Substitutions in a minibinder against a Ferriphaselus tail assembly chaperone

The target is a tail assembly chaperone from Ferriphaselus, possibly a single domain of it.

Target sequence: MINGKTITLSGREFVAPPVNWATFKQFKVEFAQIQQGTWTPDFDVMGSIILQALQRNYPELTEAELGKLLDIANIGIAFSAVMNASGFEDRAPGEAPAAVSPSTGTN

The starting design is a three-helix minibinder of 73 residues: SIDFAGIYDELDKGPPSIEVMEALINQLRDYLRRAAEEGPKKHPPQDVRFARFLLNVFEEHLANLRAEAAAAQ

Predicted complex (target, then binder):
């Protein structure tokens, strides 16, 4: 099993691994839009990224089965977990406070 | 700063070789090192997050390319 973020979808636990090369290539434009803040959220794109990531750990998981587990209440959380597992961490400035930033330049 | 558009242009030329992947990864690592040293005023957090995302994806792909090359050997 690939390490990742634990999520619960409709009472079932999954370990969500990082996005791989194949998924990155398929959605390369969308990942750039997400970074730029110009992406219009699209449930089909989110569902596909979630499915492809989860299938790395759960190869038996089908699109139809995941469609039954996802809803509007949990799809954003699941997508965020896959992104965080992939390196989209929310805490970049706080993670290296004292050891790395000697120049607090007001220059 | 880091030229994400240039990285994407390189990827659009076709499947990257091991040498190209190594160069892109070195560029991302150098950026992340500089961002950690220079702080968020010079390097927007969103750019740092995206560089980490790309580095994670590219490092795994490079490992796969090297494994394929060794097996085809």
């Amino acid at each position: 099993m690939i390490n990742g973020k634990t999520i619960t979808l409709s009472g079932r636990e999954f370990v969500a691994p990082p996005v791989n090369w194949a998924t990155f290539k398929q959605f390369k434009v969308e990942f750039a839009q997400i970074q730029q803040g110009t992406w219009t959220p699209d449930f089909d794109v989110m569902g596909s990224i979630i499915l492809q990531a989860l299938q790395r750990n759960y190869p038996e998981l089908t699109e139809a089965e995941l469609g039954k587990l996802l809803d509007i209440a949990n799809i954003g959380i699941a997508f965020s977990a896959v992104m965080n597992a992939s390196g989209f961490e929310d805490r970049a400035p706080g993670e290296a406070p004292a050891a790395v930033s000697p120049s607090t330049g007001t220059n | 700063s880091i030229d994400f558009a240039g990285i994407y242009d390189e990827l659009d030329k076709g499947p990257p070789s091991i040498e190209v992947m190594e160069a892109l990864i070195n560029q991302l690592r150098d950026y992340l090192r500089r961002a950690a040293e220079e702080g968020p005023k010079k390097h927007p957090p969103q750019d740092v997050r995206f560089a980490r995302f790309l580095l994670n994806v590219f490092e795994e792909h490079l490992a796969n390319l090297r494994a394929e090359a060794a097996a085809a050997q």

The target's site is an aromatic surface of Trp21, Phe24, Phe31 and Phe88, bordered by polar Lys28, Gln35, Arg56 and Glu89. The binder meets it mainly with its first and third helices. All structures and binding outcomes here come from computation, and none has been measured. Substitutions are always in the binder, and the starting design is the initial running best.

The first mutant is E37N+V57T. Glu37, in the second helix, has no steady target contact, while Val57, in the third, rests on target Trp21 and Phe24. The pair is likely detrimental to binding, relative to the running best. Asn37 stays out of contact and Thr57 keeps valine's partners, so the cost may lie in placing a hydroxyl against aromatic rings.

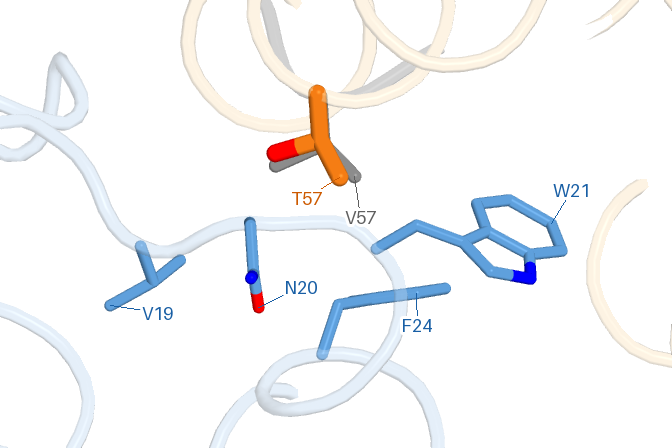
V57T near target Trp21 and Phe24, with the old side chain gray, the new one orange and target residues blue. These views use one predicted model apiece and draw its polar contacts as dashes; the text counts only contacts that most of the models share.

R52M+E60Y+H61V alters the third helix, where Arg52 grazes the target loop around Gly87, Glu60 forms a salt bridge with target Arg56, and His61 lies against target Trp21. What it produces, in prediction, is much weaker binding. No reliable pose emerges, so the new contacts are unknown, though tyrosine cannot supply the bridging charge.

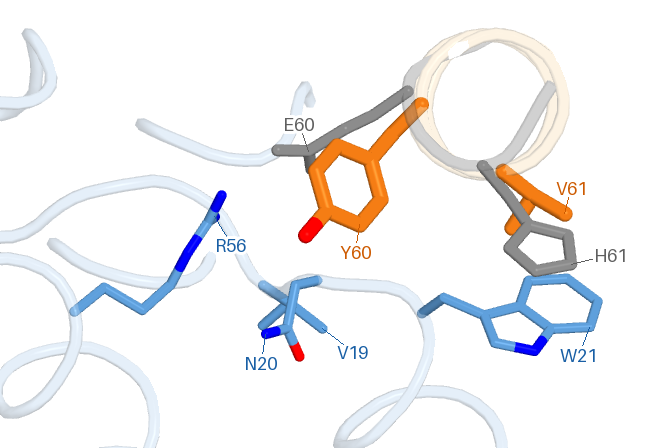
E60Y and H61V laid onto the earlier design's pose, near target Trp21 and Arg56.

F4M+Y8L+R52L replaces Arg52 along with Phe4 and Tyr8 of the first helix. Phe4 brushes target Gln35, while Tyr8 covers target Phe24, Lys28 and Ala32 and hydrogen-bonds to the Lys28 backbone. Checked in silico, it looks like a major downgrade. Met4 reaches Ala32, but Leu8 keeps only Lys28 and Leu52 hardly meets the loop. Losing tyrosine's broad ring and hydroxyl plausibly contributes.

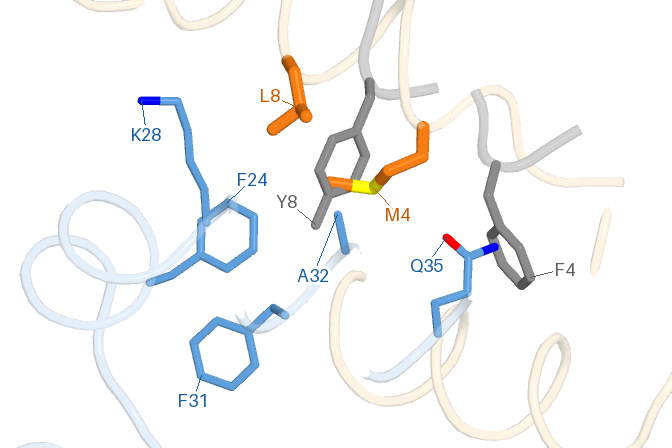
Y8L and F4M near target Phe24, Lys28, Ala32 and Gln35.

In F50W+N56I+E60P, Phe50 starts against target Phe31, Gln35 and Phe88, Asn56 skims target Ser86, and Glu60 pairs with target Arg56. After these substitutions, predicted affinity is much lower. Trp50 keeps the same neighbors and Ile56 packs against target Pro18 and Ser86, but the salt bridge goes, as does binder Asp47's hydrogen bond to Gln35. Proline may also distort the third helix.

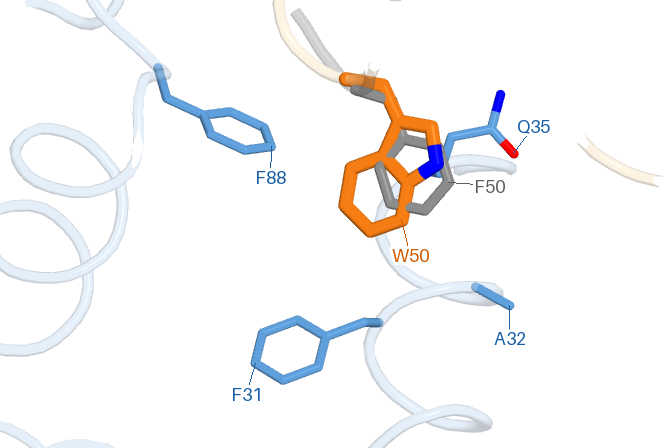
F50W near target Phe31, Gln35 and Phe88.

K41F+R49Y+F50L changes Lys41, a loop residue without steady target contact, Arg49, which lies along target Phe88 and Glu89, and Phe50 beside it. The modelled change sharply weakens affinity. Phe41 finds no partner and Tyr49 adds target Asp90, but Leu50 retains only Gln35. Leucine seems too small to span target Phe31 and Phe88.

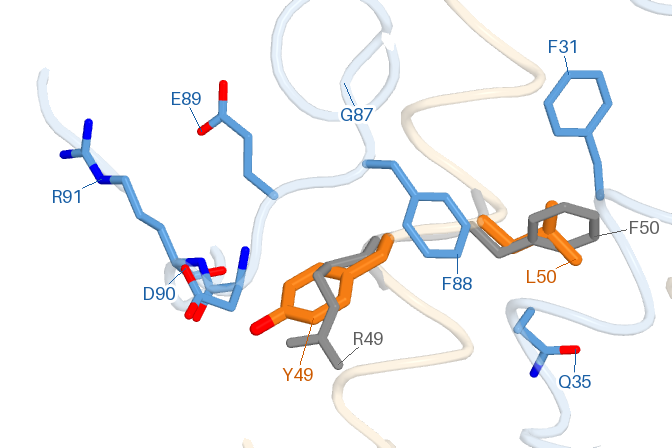
R49Y and F50L near target Phe31, Gln35, Phe88 and Asp90.

In E10A+P16E+F58L, Glu10 has no steady target contact, loop residue Pro16 touches target Trp21, and Phe58 in the third helix touches Trp21 and target Phe24. For this variant, we'd expect stronger binding than the running best's. Ala10 makes no contact, Glu16 only grazes Trp21, and Leu58 keeps Trp21 alone. Binder Leu11 and Pro15 now meet Trp21 as Met21 draws back, and binder Phe53 gains target Met83. The smaller leucine may let the tryptophan settle differently, though no substitution is isolated. All three are carried forward.

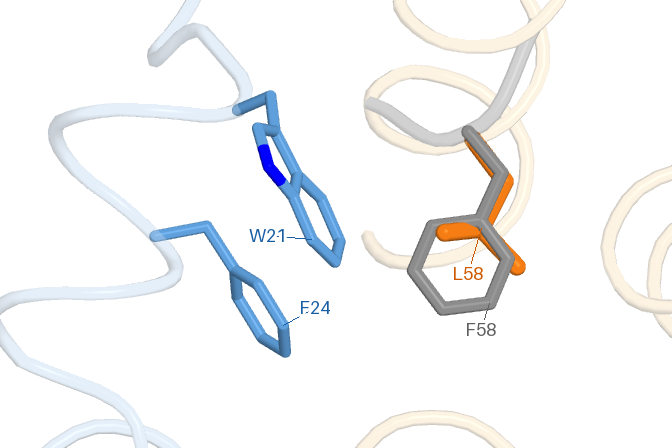
F58L near target Trp21 and Phe24.

Y8F+M21I removes the Tyr8 hydroxyl, which bonds to the target Lys28 backbone, and replaces Met21, now at the fringe of target Trp21. It is likely detrimental to binding, relative to the running best. Phe8 preserves the packing without the hydrogen bond, Ile21 loses contact, and binder Asp47's bond to target Gln35 disappears. New contacts from binder Glu60 to target Asn20 and Trp21 apparently do not compensate.

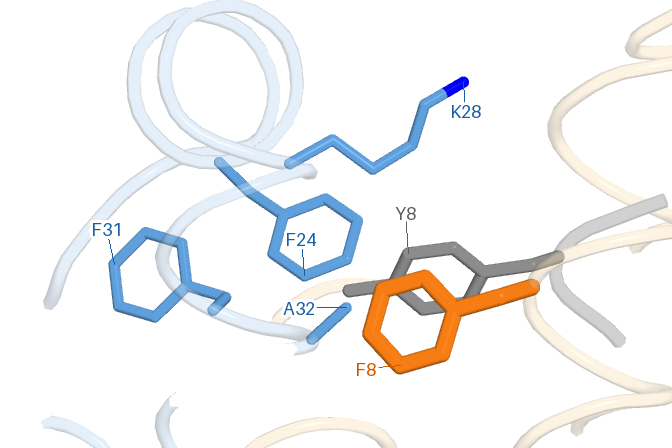
Y8F near target Phe24, Lys28 and Ala32.

R52Y+H61I replaces Arg52, which now lies on target Gly87 and hydrogen-bonds to the target Glu89 backbone, and His61, beside target Trp21. The computed result is much weaker binding. The model cannot place the binder with confidence. Tyrosine may be a poor substitute for arginine's flexible reach toward the backbone, but the two effects cannot be separated.

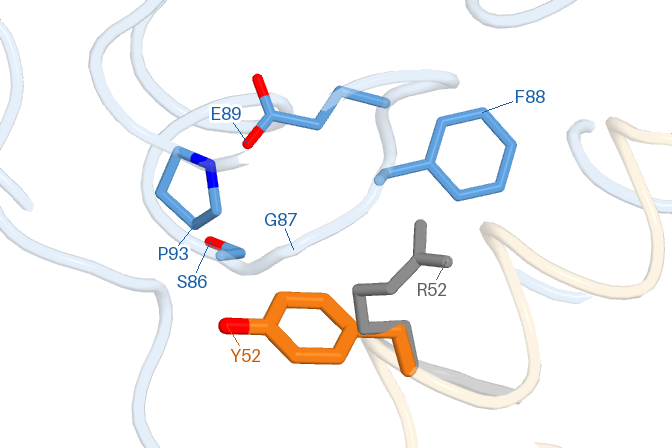
R52Y laid onto the earlier design's pose, near target Gly87 and Glu89.

Y8L+V57W+H61W changes Tyr8, on target Phe24, Lys28 and Ala32, together with Val57 and His61, which both touch target Trp21. Checked in silico, it looks like a steep downgrade. There is no dependable pose. Tryptophans a helical turn apart could crowd Trp21, and leucine again removes the tyrosine ring.

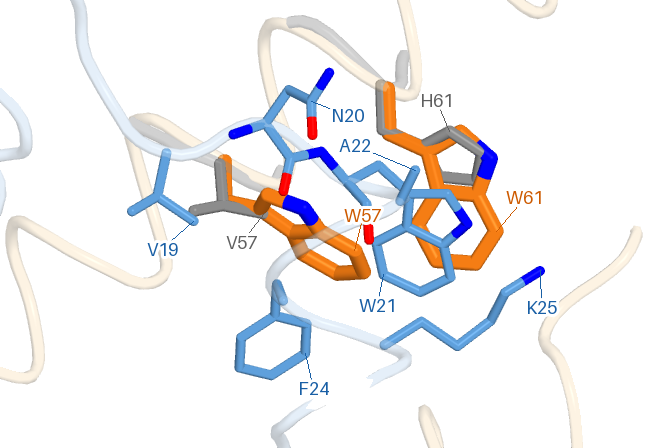
V57W and H61W laid onto the earlier design's pose, near target Trp21 and Phe24.

F50Y+E60Q adds a hydroxyl to Phe50, among target Phe31, Gln35 and Phe88, and neutralizes Glu60, the partner of target Arg56. Afterward, predicted affinity is far lower. Tyr50 keeps the same neighbors, while Gln60 trades the salt bridge for a hydrogen bond to the target Val19 backbone. Either the lost charge or a hydroxyl in hydrophobic surroundings could be responsible.

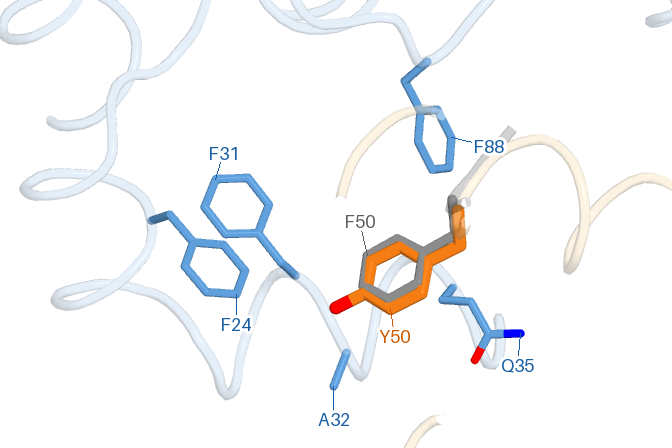
F50Y near target Phe31, Gln35 and Phe88.

V57A+L58F shrinks Val57, on target Trp21 and Phe24, and returns Leu58, on Trp21, to phenylalanine. This greatly weakens modelled affinity. Ala57 loses Trp21, while Phe58 regains Phe24. Together with the threonine and tryptophan mutants, this suggests that position 57 suits a nonpolar side chain of about valine's size.

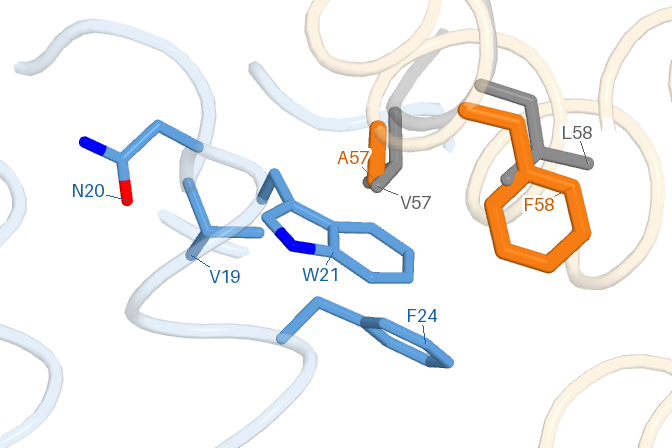
V57A and L58F near target Trp21 and Phe24.

F4T+E16F+F53W replaces Phe4, now resting on target Gln35, Glu16, at the edge of target Trp21, and Phe53, which nestles among target Val19, Phe24, Phe31, Met83, Ser86 and Phe88. We'd expect this variant to bind far more weakly than the running best. No convincing pose is found. Tryptophan may overfill so enclosed a pocket, though the other substitutions could share the cost.

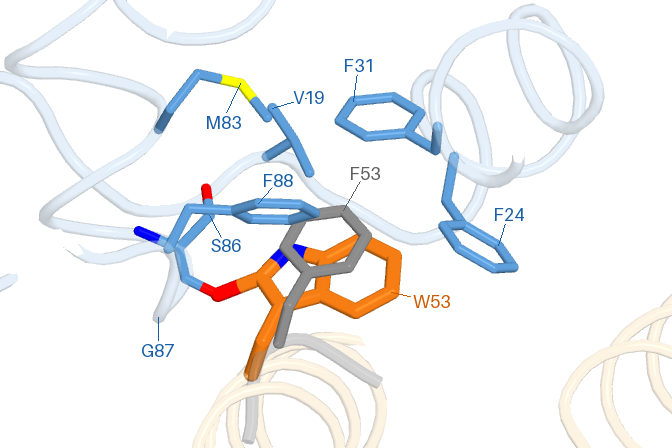
F53W near target Val19, Phe24, Phe31, Met83 and Phe88.

In A5P+Q46N, Ala5 of the first helix has no steady target contact, while Gln46, early in the third, touches target Gln35 and hydrogen-bonds to the target Ile34 backbone. The pair is likely beneficial for binding, relative to the running best. Asn46 bonds to the backbones of both Ile34 and Gln35, and binder Tyr8 gains a bond to the target Ala32 backbone. The shorter amide may fit this backbone better, and Pro5, though out of contact, might adjust the first helix. Both are carried forward.

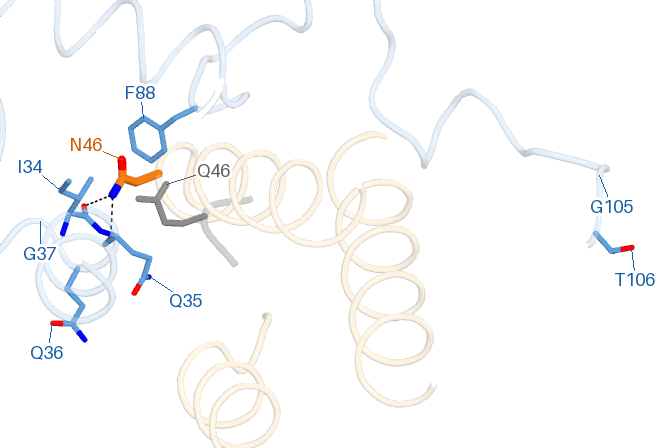
Q46N near target Ile34 and Gln35.

P15W+R29F changes Pro15, in the loop against target Trp21, and Arg29, a second-helix residue without steady target contact. What it produces is much weaker predicted binding. Trp15 still meets Trp21 and Phe29 has no partner, but the pose shifts, breaking the bonds from binder Tyr8 to target Ala32 and binder Arg52 to target Glu89. Proline's compact rigidity may have helped seat the loop.

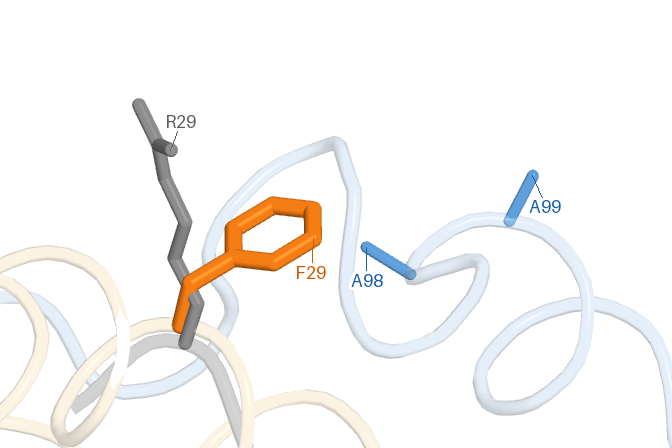
R29F near target Ala98 and Ala99.

R49H+H61L replaces Arg49, which lies along target Phe88 and Glu89 and now forms a salt bridge with target Asp90, and His61, on target Trp21. Checked in silico, it looks like a large downgrade. Leu61 still touches Trp21, but His49 loses Asp90, and binder Arg52 loses its backbone bond. Histidine, shorter and mostly uncharged, probably suits this acidic loop less well.

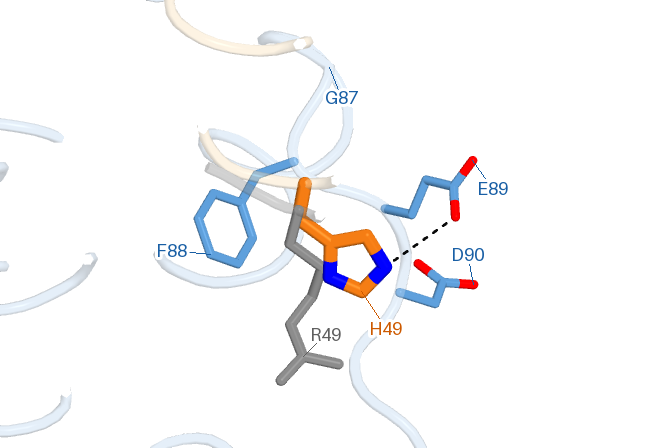
R49H near target Phe88, Glu89 and Asp90.

D12N+R66P changes Asp12, the first helix's salt-bridge partner for target Lys28, and Arg66, late in the third helix and without steady target contact. After these substitutions, computed affinity is much lower. Asn12 keeps only a hydrogen bond to Lys28, and binder Asn46, Arg49 and Arg52 each lose a polar link, although Arg49 and Glu60 find new ones. The missing charge and a helix-breaking Pro66 may both matter.

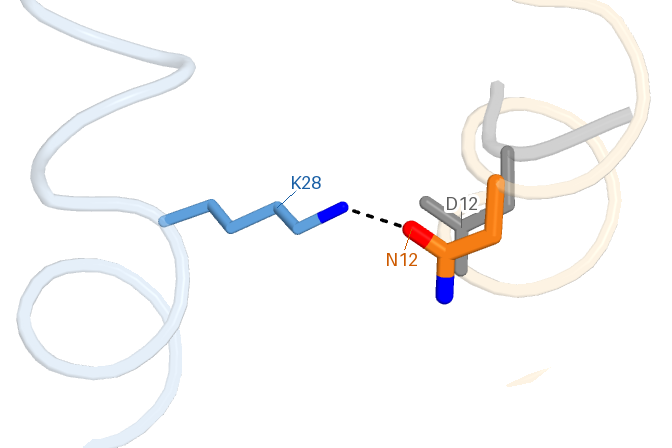
D12N near target Lys28.

F4H+R52P+N56R replaces Phe4, on target Gln35, along with Arg52 and Asn56, which now bond to the backbones of target Glu89 and Ser86, respectively. The combination severely weakens predicted affinity. It yields no trustworthy pose. Proline cannot donate arginine's hydrogen bond and may kink the main binding helix.

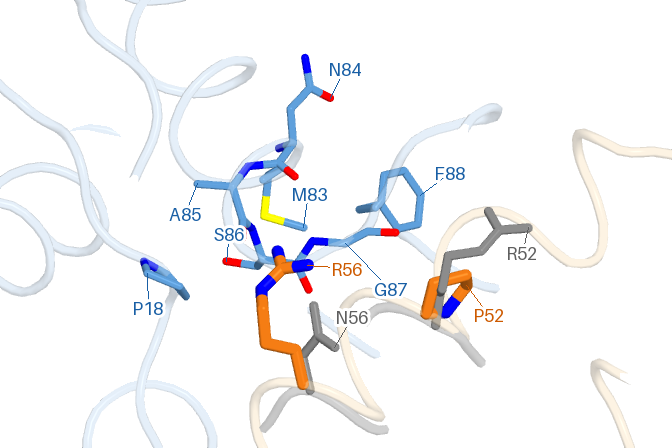
R52P and N56R laid onto the earlier design's pose, near target Ser86 and Gly87.

In L32M+L54Q, Leu32 of the second helix has no steady target contact, and Leu54 of the third leans on target Phe24. For this variant, we'd expect much weaker binding than the running best's. Met32 remains out of contact and Gln54 still touches Phe24, but binder Pro15 leaves target Trp21 and the Arg49 salt bridge breaks. A polar amide on the hydrophobic face may unsettle the wider fit.

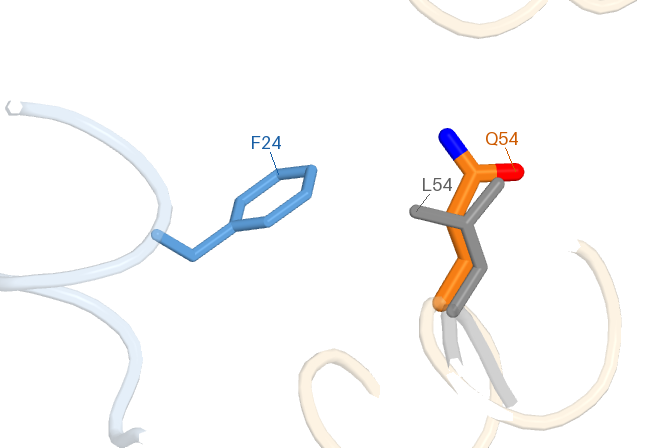
L54Q near target Phe24.

F4L+R52Y+H61S removes Phe4 from target Gln35, Arg52 from target Gly87 and Glu89, and His61 from target Trp21. It is likely very detrimental to binding, relative to the running best. The binder's placement is uncertain, leaving no contacts to explain the result, though every other mutant at these positions also fares poorly.

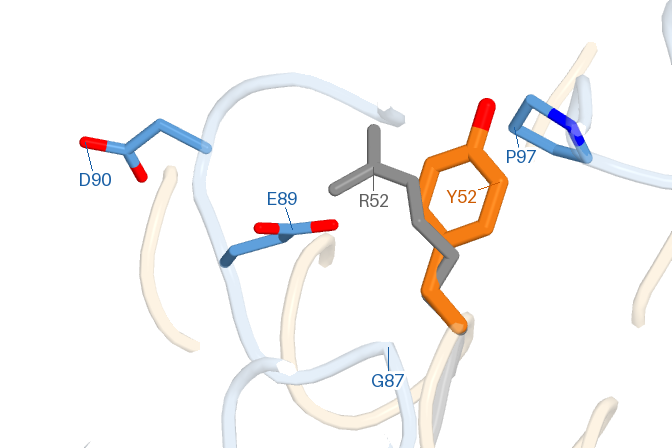
R52Y laid onto the earlier design's pose, near target Gly87 and Glu89.

The best design overall carries A5P+E10A+P16E+F58L+Q46N. Its interface is modelled with confidence, and it is predicted to bind far better than the starting design.

Final sequence: SIDFPGIYDALDKGPESIEVMEALINQLRDYLRRAAEEGPKKHPPNDVRFARFLLNVLEEHLANLRAEAAAAQ

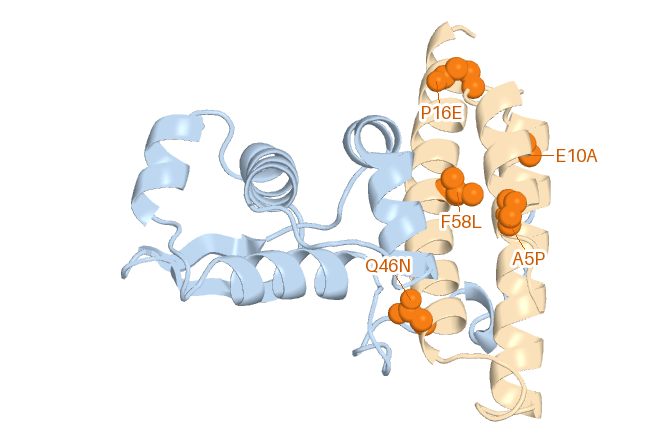
The final complex, with the target pale blue, the binder pale orange and side chains that differ from the start as orange spheres.

The predictions favor a closely fitted hydrophobic center on the binder. Phe50 and Phe53 cover target Phe31 and Phe88, Leu54 and Val57 meet target Phe24, and Leu11, Pro15, Val57, Leu58 and His61 surround target Trp21. Tyr8 supplies both a ring for packing and a hydroxyl for the target backbone, with Phe4 nearby on target Gln35.

Around this center, they favor complementary charges: binder Asp12 for target Lys28, Glu60 for target Arg56, and Arg49 for target Asp90. Binder Asn46, Arg52 and Asn56 offer hydrogen bonds to the target backbone. They disfavor resizing positions 50, 53 or 57, adding polar groups to the center, removing the paired charges, replacing His61, and putting proline within the third helix. Because substitutions always come in groups, each single-position preference remains an inference.